# Mutating an antibody Fv against a DNA methyltransferase

The target is methylated-DNA-[protein]-cysteine S-methyltransferase, DNA-binding domain protein.

Target sequence: MNKVLNEKLINQILSVVACIPVGKVATYGQIAQLIGRERNARLVGRVLSQAELYGKFPCHRVVNSAGRLAPAWEEQRHLLWAEGVTFKTNGCVDLKKHQWKPTDISKV

Starting Fv, numbered sequentially along each chain: VH: EVTLKESGPALVKPTQTLTLTCTFSGFEDNDPEMEMGWIRQPPGKALEWLANINGDNFKYYNPSLKNRLTISKDTSKNQVVLTMTNMDPVDTATYYCARTILLFIPVWGQGTMVTVSS VL: DIQMTQSPSSLSASVGDRVTITCLASEDIGYVPAWYQQKPGKAPKLLIYAHNQLLSGVPSRFSGSGSGTDYTLTISSLQPEDFATYYCQQSDLLLLTFGGGTKVEIK

Backbone model:
């Protein structure tokens, strides 16, 4: 049912979000890839648009493919700036510097 | 490579507080991907997860034990510390330090035996 | 809360046998399990993560499969070094849960 599917998706997304290190960001597409839903970046974005419901999780560390912040979330930039994240002149996160590259488990 | 070593074996009396220290190496200083946890195993029984802490000082605990557990870190000493209050003989177990990645546990310490008896 | 039921709790098998171990979650919460091997007196070792991804150095006779609530670990041809206890592990919103274990013994 739709509520059960939403809880499953929320668990998948938040499990990855919890792993994004301080001072790093992940894209919606990157999260979708990590949970095995590569074509569902928009669905990841829809779930995370309710970020205030997930207060313990660092949802502010999620941005779009260009590094753009969520438009309705004024505090997001301030939270990222406090973690040492830098921004390009267009207001997007500098993804070359700050995009999370998770440790490959197979190499540990 | 990441390595983990728990503080040595402990004998604890009922009601006392257990403190375990895990010393880790193979991370760079202030590694943002550091996430560590503790798992225990009573003799002959299954594994039980206790707590995790990440480099952001975000902490999460097994809900059934949350009121008895505190996890902390000192990254300047490469240490993670677990404190467990009000110990009881049923808490006798091997306690493992572990590194987690995406909630999987690829690196385990060798474990330390904690015995709780009068 | 998610309960992980592992079956069988123990089994006896001979070298060369195909062994299948099952992990059943009480709910489908979307998180795919890991599998660990533990030999007596030793720490567990991760074998398989994300239900079917073998860790580097794990023999190809180990495989994982499943979906939803039902997941299996298969050892296609049991070797002497495979006699151990096996655990599945899942998570639900940062609650890590292990199955009860399956002890694989020599017949």
């Amino acid at each position: 049912m739709n509520k059960v599917l939403n809880e499953k998706l929320i668990n998948q997304i938040l499990s990855v979000v919890a792993c994004i290190p301080v001072g790093k960001v992940a894209t919606y597409g990157q999260i979708a890839q990590l949970i095995g839903r590569e074509r569902n970046a928009r669905l990841v974005g829809r779930v995370l648009s309710q970020a205030e419901l997930y207060g313990k999780f660092p949802c502010h560390r999620v941005v779009n493919s260009a590094g753009r912040l969520a438009p309705a979330w004024e505090e997001q930039r301030h939270l990222l700036w406090a973690e040492g994240v830098t921004f390009k002149t267009n207001g997007c996160v500098d993804l070359k510097k700050h995009q999370w590259k998770p440790t490959d488990i197979s190499k540990v | 490579e990441v390595t983990l070593k728990e503080s040595g074996p402990a004998l604890v009396k009922p009601t006392q507080t257990l403190t375990l220290t895990c010393t880790f190496s193979g991370f760079e200083d202030n590694d943002p991907e550091m996430e560590m946890g503790w798992i225990r195993q009573p003799p002959g029984k299954a594994l039980e997860w206790l707590a995790n802490i990440n480099g952001d000082n975000f902490k999460y605990y097994n809900p059934s034990l949350k009121n008895r557990l505190t996890i902390s870190k000192d990254t300047s000493k490469n240490q993670v510390v677990l404190t467990m209050t009000n110990m009881d003989p049923v808490d006798t177990a091997t306690y493992y330090c572990a590194r987690t990645i995406l909630l999987f546990i690829p690196v385990w310490g060798q474990g330390t035996m904690v015995t709780v008896s009068s | 809360d998610i309960q992980m039921t592992q079956s069988p709790s123990s089994l006896s098998a001979s070298v060369g046998d195909r062994v299948t171990i099952t992990c059943l979650a009480s709910e489908d919460i979307g998180y795919v399990p890991a599998w660990y091997q533990q030999k007596p007196g030793k720490a567990p070792k991760l074998l398989i993560y994300a239900h079917n991804q073998l860790l580097s150095g794990v023999p190809s006779r180990f495989s994982g499969s499943g979906s939803g609530t039902d997941y299996t670990l298969t050892i296609s041809s049991l070797q002497p070094e495979d006699f151990a206890t096996y655990y599945c592990q899942q998570s639900d919103l940062l609650l890590l849960t292990f199955g009860g274990g399956t002890k694989v013994e020599i017949k």

All structures and binding effects here are computed predictions, not experimental measurements.

## Contacts with target Q12, P21, I105 and R61

The first mutant is light G30D, in CDR-L1, where the glycine backbone hydrogen bonds to target Q12. Carrying it, the binder is predicted to bind far worse than the starting design, which remains the incumbent, or best design so far. No reliable bound structure emerges. There may be little room for a side chain here, or the loop may need glycine's unusual backbone freedom.

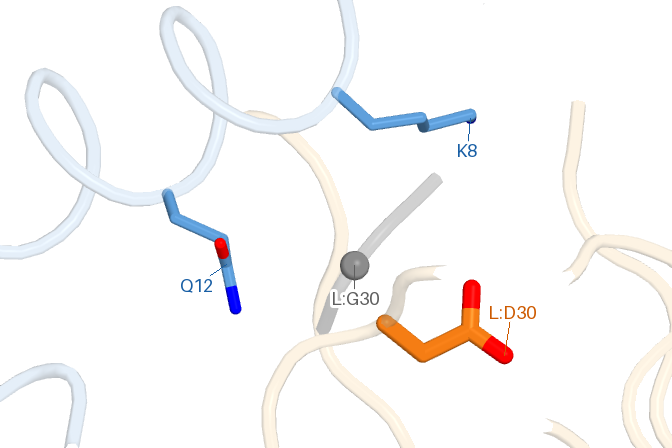
Light G30D beside target K8 and Q12, with the old residue gray, the new one orange and the target's residues blue. Dashes in these pictures mark polar contacts in a single prediction; the text goes by what most predictions agree on, which may be fewer bonds.

Heavy P32W replaces a CDR-H1 proline that rests against target P21. With this mutation, binding is expected to fall sharply relative to the incumbent. The mutant cannot be placed on the target with confidence, perhaps because the large indole ring does not fit where the compact proline sits.

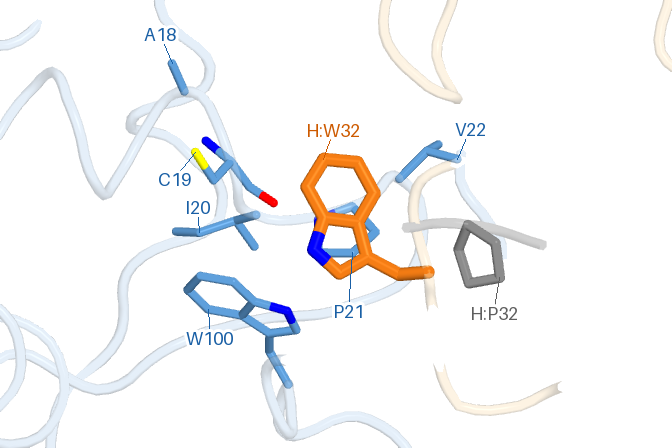
Heavy P32W laid onto the earlier design's pose, near target A18 through V22 and W100.

Light Y49R changes a framework tyrosine that lies against target I105. If the binder undergoes this mutation, its complex is predicted to form much less readily. The bound geometry becomes uncertain. A charged arginine is probably a poor substitute for an aromatic face beside a nonpolar isoleucine.

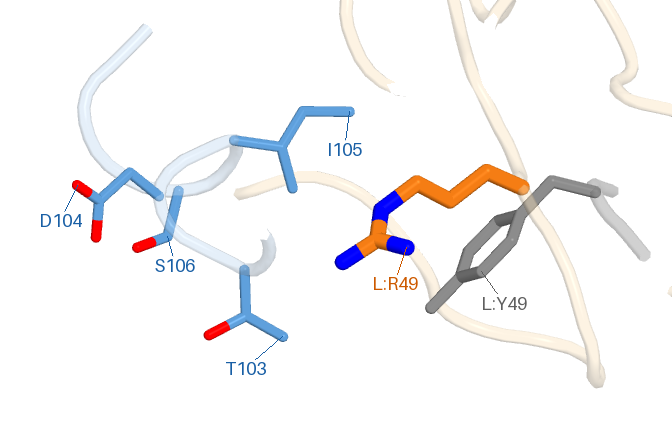
Light Y49R beside target T103, D104, I105 and S106.

Heavy D56K reverses the charge of a CDR-H2 aspartate that touches target V22 and forms a salt bridge with target R61. The model says this greatly weakens the interface, and it offers no dependable pose. Bringing a positive lysine toward the arginine may cause repulsion, a cost beyond simply giving up the bridge.

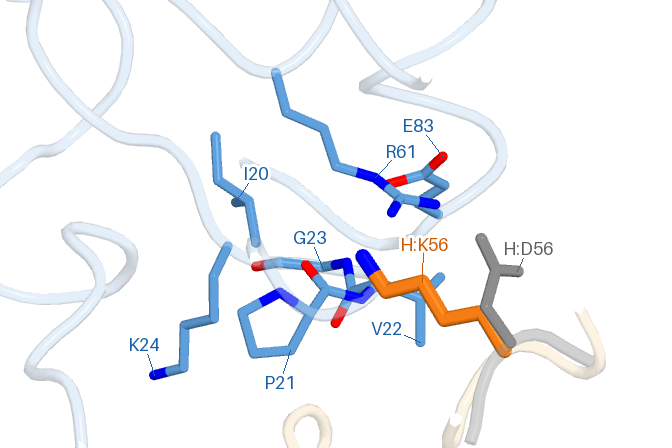
Heavy D56K laid onto the earlier design's pose, near target V22, K24, R61 and E83.

## CDR-L1 and the helix around target K8

Light D28Y replaces an aspartate that lies against target K8 and pairs with its charge. Carrying the tyrosine, the binder is predicted to bind about as well as the incumbent, so the mutation is not kept. The ring only grazes target K8 and R37, while light Y31 gains contact with target V16. That added packing may offset the lost salt bridge, or the bridge may contribute little.

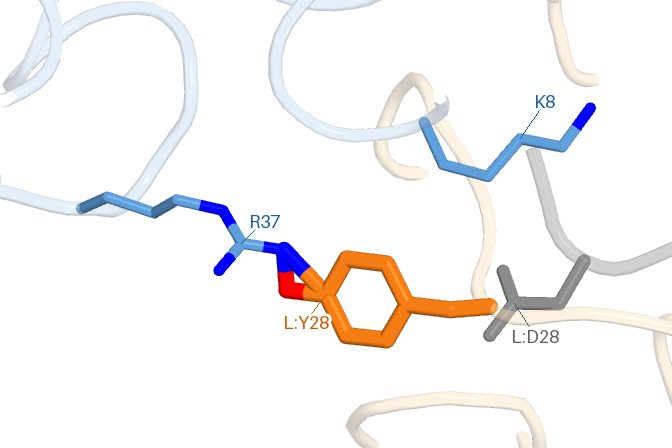
Light D28Y with target K8 and R37.

Next door, light I29F alters a residue whose backbone hydrogen bonds to target N11. In this mutant, binding is expected to increase, and it becomes the incumbent. The phenylalanine keeps the backbone bond. Elsewhere, light Y31 settles against target S15, and light L94 loses contact with target F57. Since the ring has no clear new partner in this structure, the benefit may come indirectly from how the loop sits.

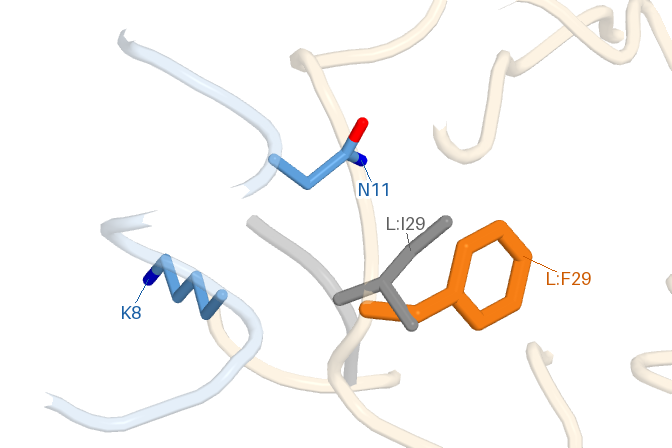
Light I29F with target K8 and N11.

## The first loops of the heavy and light chains

Heavy P32D and heavy M34E together put acidic side chains into CDR-H1. Neither old residue touches the target steadily in the current incumbent. With both mutations, the complex is predicted to form more readily, and the pair is carried forward.

Heavy D32 now meets target K24 in a salt bridge, while heavy E34 finds no consistent partner. Heavy N54 gains hydrogen bonds to the backbone of target A18 and I20, and heavy F58 comes against target A18. Meanwhile heavy D56 loses target V22 and R61, and light L93 loses target L14. Pairing a small acid with the lysine is a plausible source of the gain, but neither mutation is tested alone.

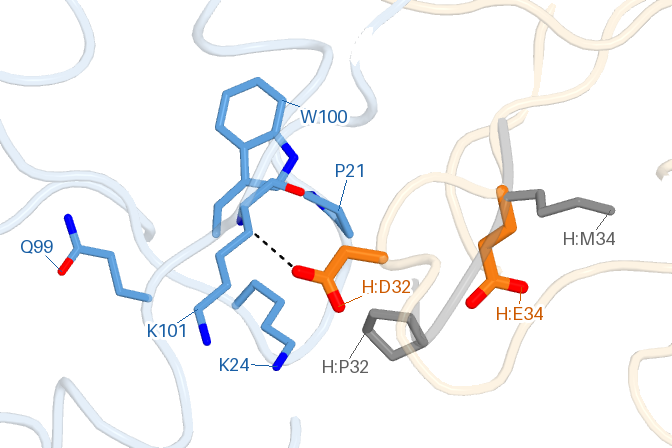
Heavy P32D and M34E near target P21, K24 and W100, with the old binder laid onto the new pose.

Light G30H returns to the CDR-L1 glycine, which now only brushes target K8 and Q12. The model says histidine severely weakens the interface relative to the incumbent, leaving no trustworthy bound structure. Aspartate and histidine differ chemically yet fare alike, which suggests that this position needs glycine's small size or flexibility.

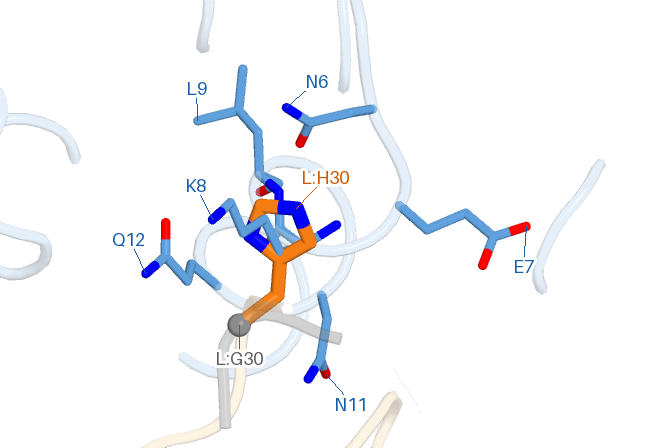
Light G30H laid onto the earlier design's pose, near target E7, K8, N11 and Q12.

## The third loops and their neighbors

Heavy P106H and light L55F change a CDR-H3 proline resting on target V108 and a CDR-L2 leucine resting on target I105. Carrying both, the binder is predicted to bind far worse than the incumbent, and its position on the target is unresolved. Larger rings may crowd this nonpolar patch, or losing proline may loosen the loop. The two effects cannot be separated.

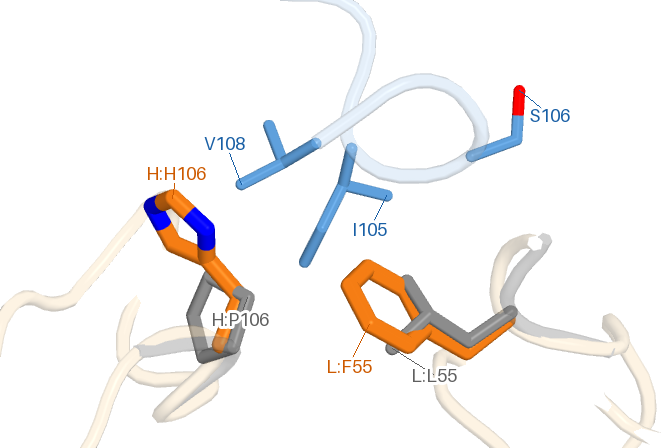
Light L55F and heavy P106H laid onto the earlier design's pose, beside target I105, S106 and V108.

Light D92Y replaces a CDR-L3 aspartate that scarcely reaches target N11. Once tyrosine is in place, binding is expected to increase, and this mutant becomes the incumbent. Light Y92 lies against target N11 and hydrogen bonds to target E7. Light F29 and Y31 gain packing against target K8 and Q12, respectively, although light Y49 loses a hydrogen bond to the backbone of target S106. Tyrosine probably suits the site because it reaches farther and can donate a hydrogen bond to a glutamate that aspartate would tend to repel.

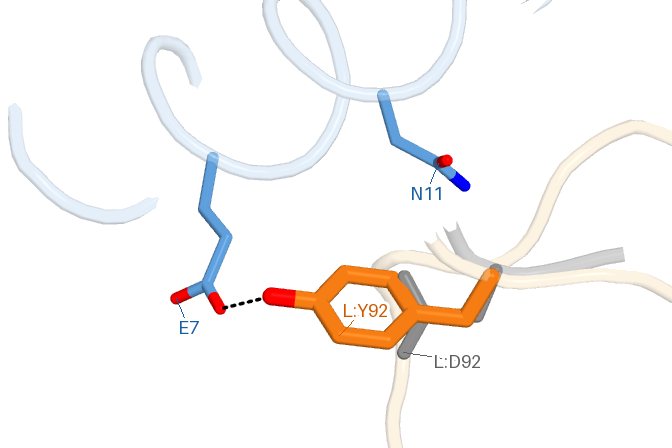
Light D92Y with target E7 and N11.

Heavy L102I moves the branch point of a CDR-H3 side chain that nestles against target C19 and W100. After this mutation, the complex is predicted to form much less readily than the incumbent's. Isoleucine retains both partners, but light F29, Y31 and L46 lose their respective contacts with target K8, Q12 and I105. The local contacts do not explain the loss. Branching nearer the backbone might shift how the whole Fv sits.

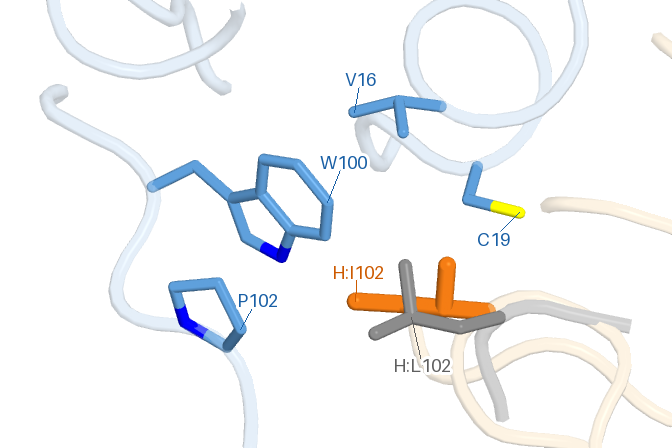
Heavy L102I among target V16, C19, W100 and P102.

## Heavy and light contacts across the interface

Heavy N54W is paired with light D28S. The asparagine hydrogen bonds to the backbone of target A18 and I20, and the aspartate forms a salt bridge with target K8. The model says the pair leaves the interface much weaker than the incumbent's, with no convincing pose. Because light position 28 tolerated tyrosine earlier, suspicion falls more on the bulky tryptophan, which is unlikely to reproduce asparagine's bonds. This mutant does not isolate it, however.

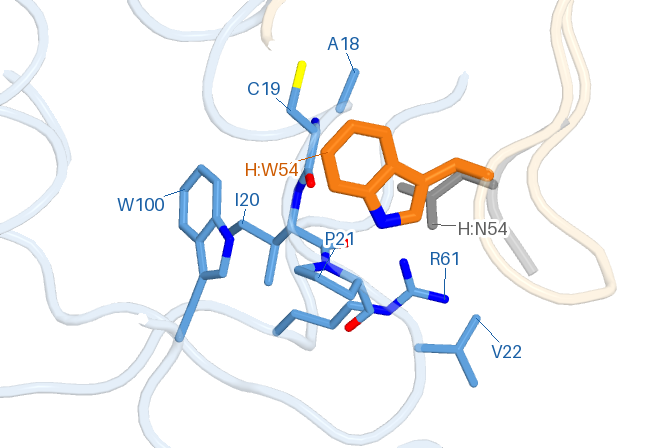
Heavy N54W laid onto the earlier design's pose, near target A18, I20, R61 and W100.

Heavy D32P and light Y92D restore two starting residues. In the incumbent, heavy D32 pairs with target K24, while light Y92 engages target E7 and N11. Carrying both reversions, the binder is predicted to bind far worse.

The proline has no steady partner, and the aspartate only skims target N11. Light F29 loses target E7 and K8, and heavy P106 loses target I105. Contacts gained by light D28, G30 and L93 with target K8, Q12 and N11, respectively, apparently do not compensate. Heavy E34 is still present, so it seems unable to sustain the gains without the other two residues.

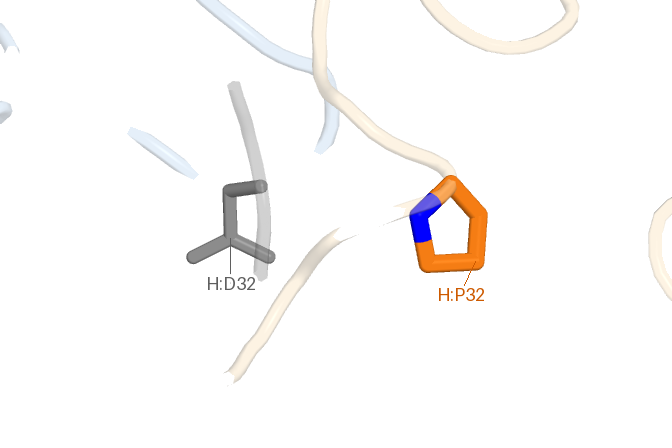
Heavy P32 and D32 in the D32P mutation, with the old binder laid onto the new pose and no target residue close enough to draw.

Heavy E33I and light Y49Q replace a glutamate that just touches target P21 and the tyrosine beside target I105. For this mutant, binding is expected to drop far below the incumbent's, and no bound arrangement is reliable. As with light Y49R, losing the aromatic face may be costly, although the heavy mutation could also contribute.

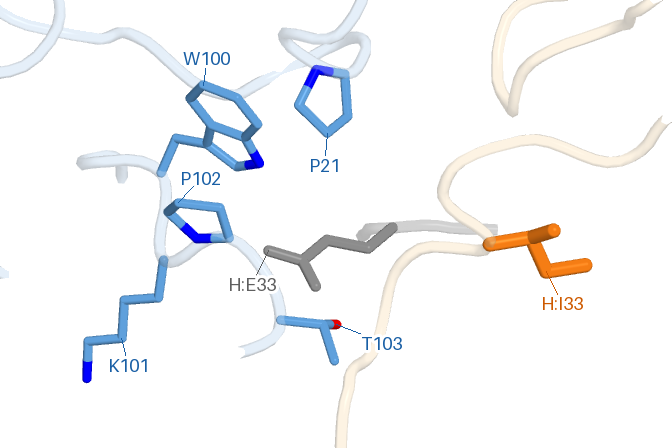
Heavy E33I near target P21 and W100 through T103.

Heavy E33F and light F29I change that same glutamate near target P21 and the phenylalanine that now lies against target E7 and K8, with its backbone bonded to target N11. With both in place, the complex is predicted to form much less readily than the incumbent's.

Heavy F33 only grazes target P21 and T103, and light I29 keeps just the backbone bond. Light Y31 loses target Q12 and S15, light L46 loses target I105, and light E27 approaches the like charge of target E7. Poorer seating of CDR-L1 would fit the earlier benefit of light I29F, but removing heavy E33 may matter too.

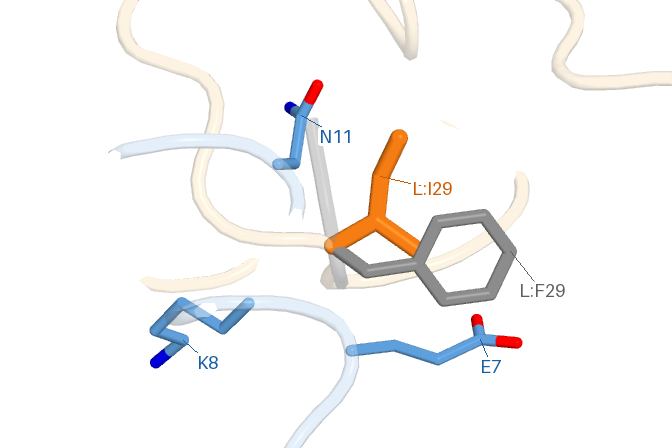
Light F29I with target E7, K8 and N11.

## The whole interface

The best design overall carries light I29F and D92Y with heavy P32D and M34E. It has a confidently modelled interface and is predicted to bind far better than the start.

Its sequence: VH: EVTLKESGPALVKPTQTLTLTCTFSGFEDNDDEEEMGWIRQPPGKALEWLANINGDNFKYYNPSLKNRLTISKDTSKNQVVLTMTNMDPVDTATYYCARTILLFIPVWGQGTMVTVSS VL: DIQMTQSPSSLSASVGDRVTITCLASEDFGYVPAWYQQKPGKAPKLLIYAHNQLLSGVPSRFSGSGSGTDYTLTISSLQPEDFATYYCQQSYLLLLTFGGGTKVEIK

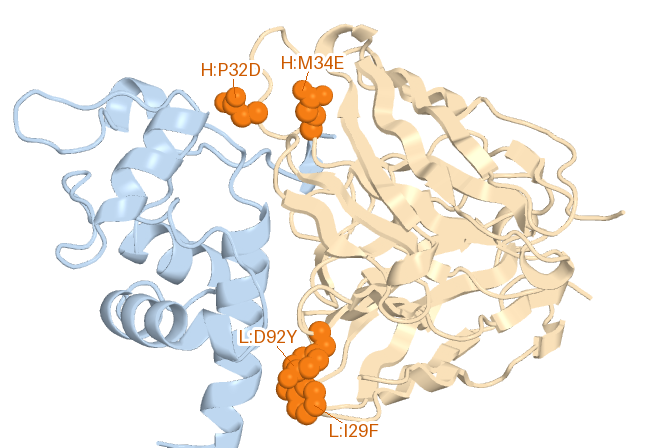
The final complex, with the target pale blue, the binder pale orange and side chains that differ from the start as orange spheres.

Along the target helix from E7 to S15, the predictions favor aromatic residues at light 29 and 92, with a hydrogen bond donor at the latter. Light Y31 adds packing, and the backbones of light F29, S91 and L93 bond to target N11. Light 30 is best left as glycine, whereas the acid at light 28 appears replaceable, at least by tyrosine.

At the target's nonpolar patches, the predictions favor closely fitted hydrophobic side chains: leucine at heavy 102 against target C19 and W100, and light Y49, light L55 and heavy P106 around target I105 and V108. Heavy I101, L103 and F104 add packing but are not tested.

Around target A18 to K24, the favored design uses small polar residues, with heavy N54 bonding to the backbone and heavy D32, introduced alongside heavy E34, pairing with the lysine. The predictions argue against tryptophan at heavy 32 and probably heavy 54, positive charge at heavy 56 or light 49, and even the modest change from leucine to isoleucine at heavy 102.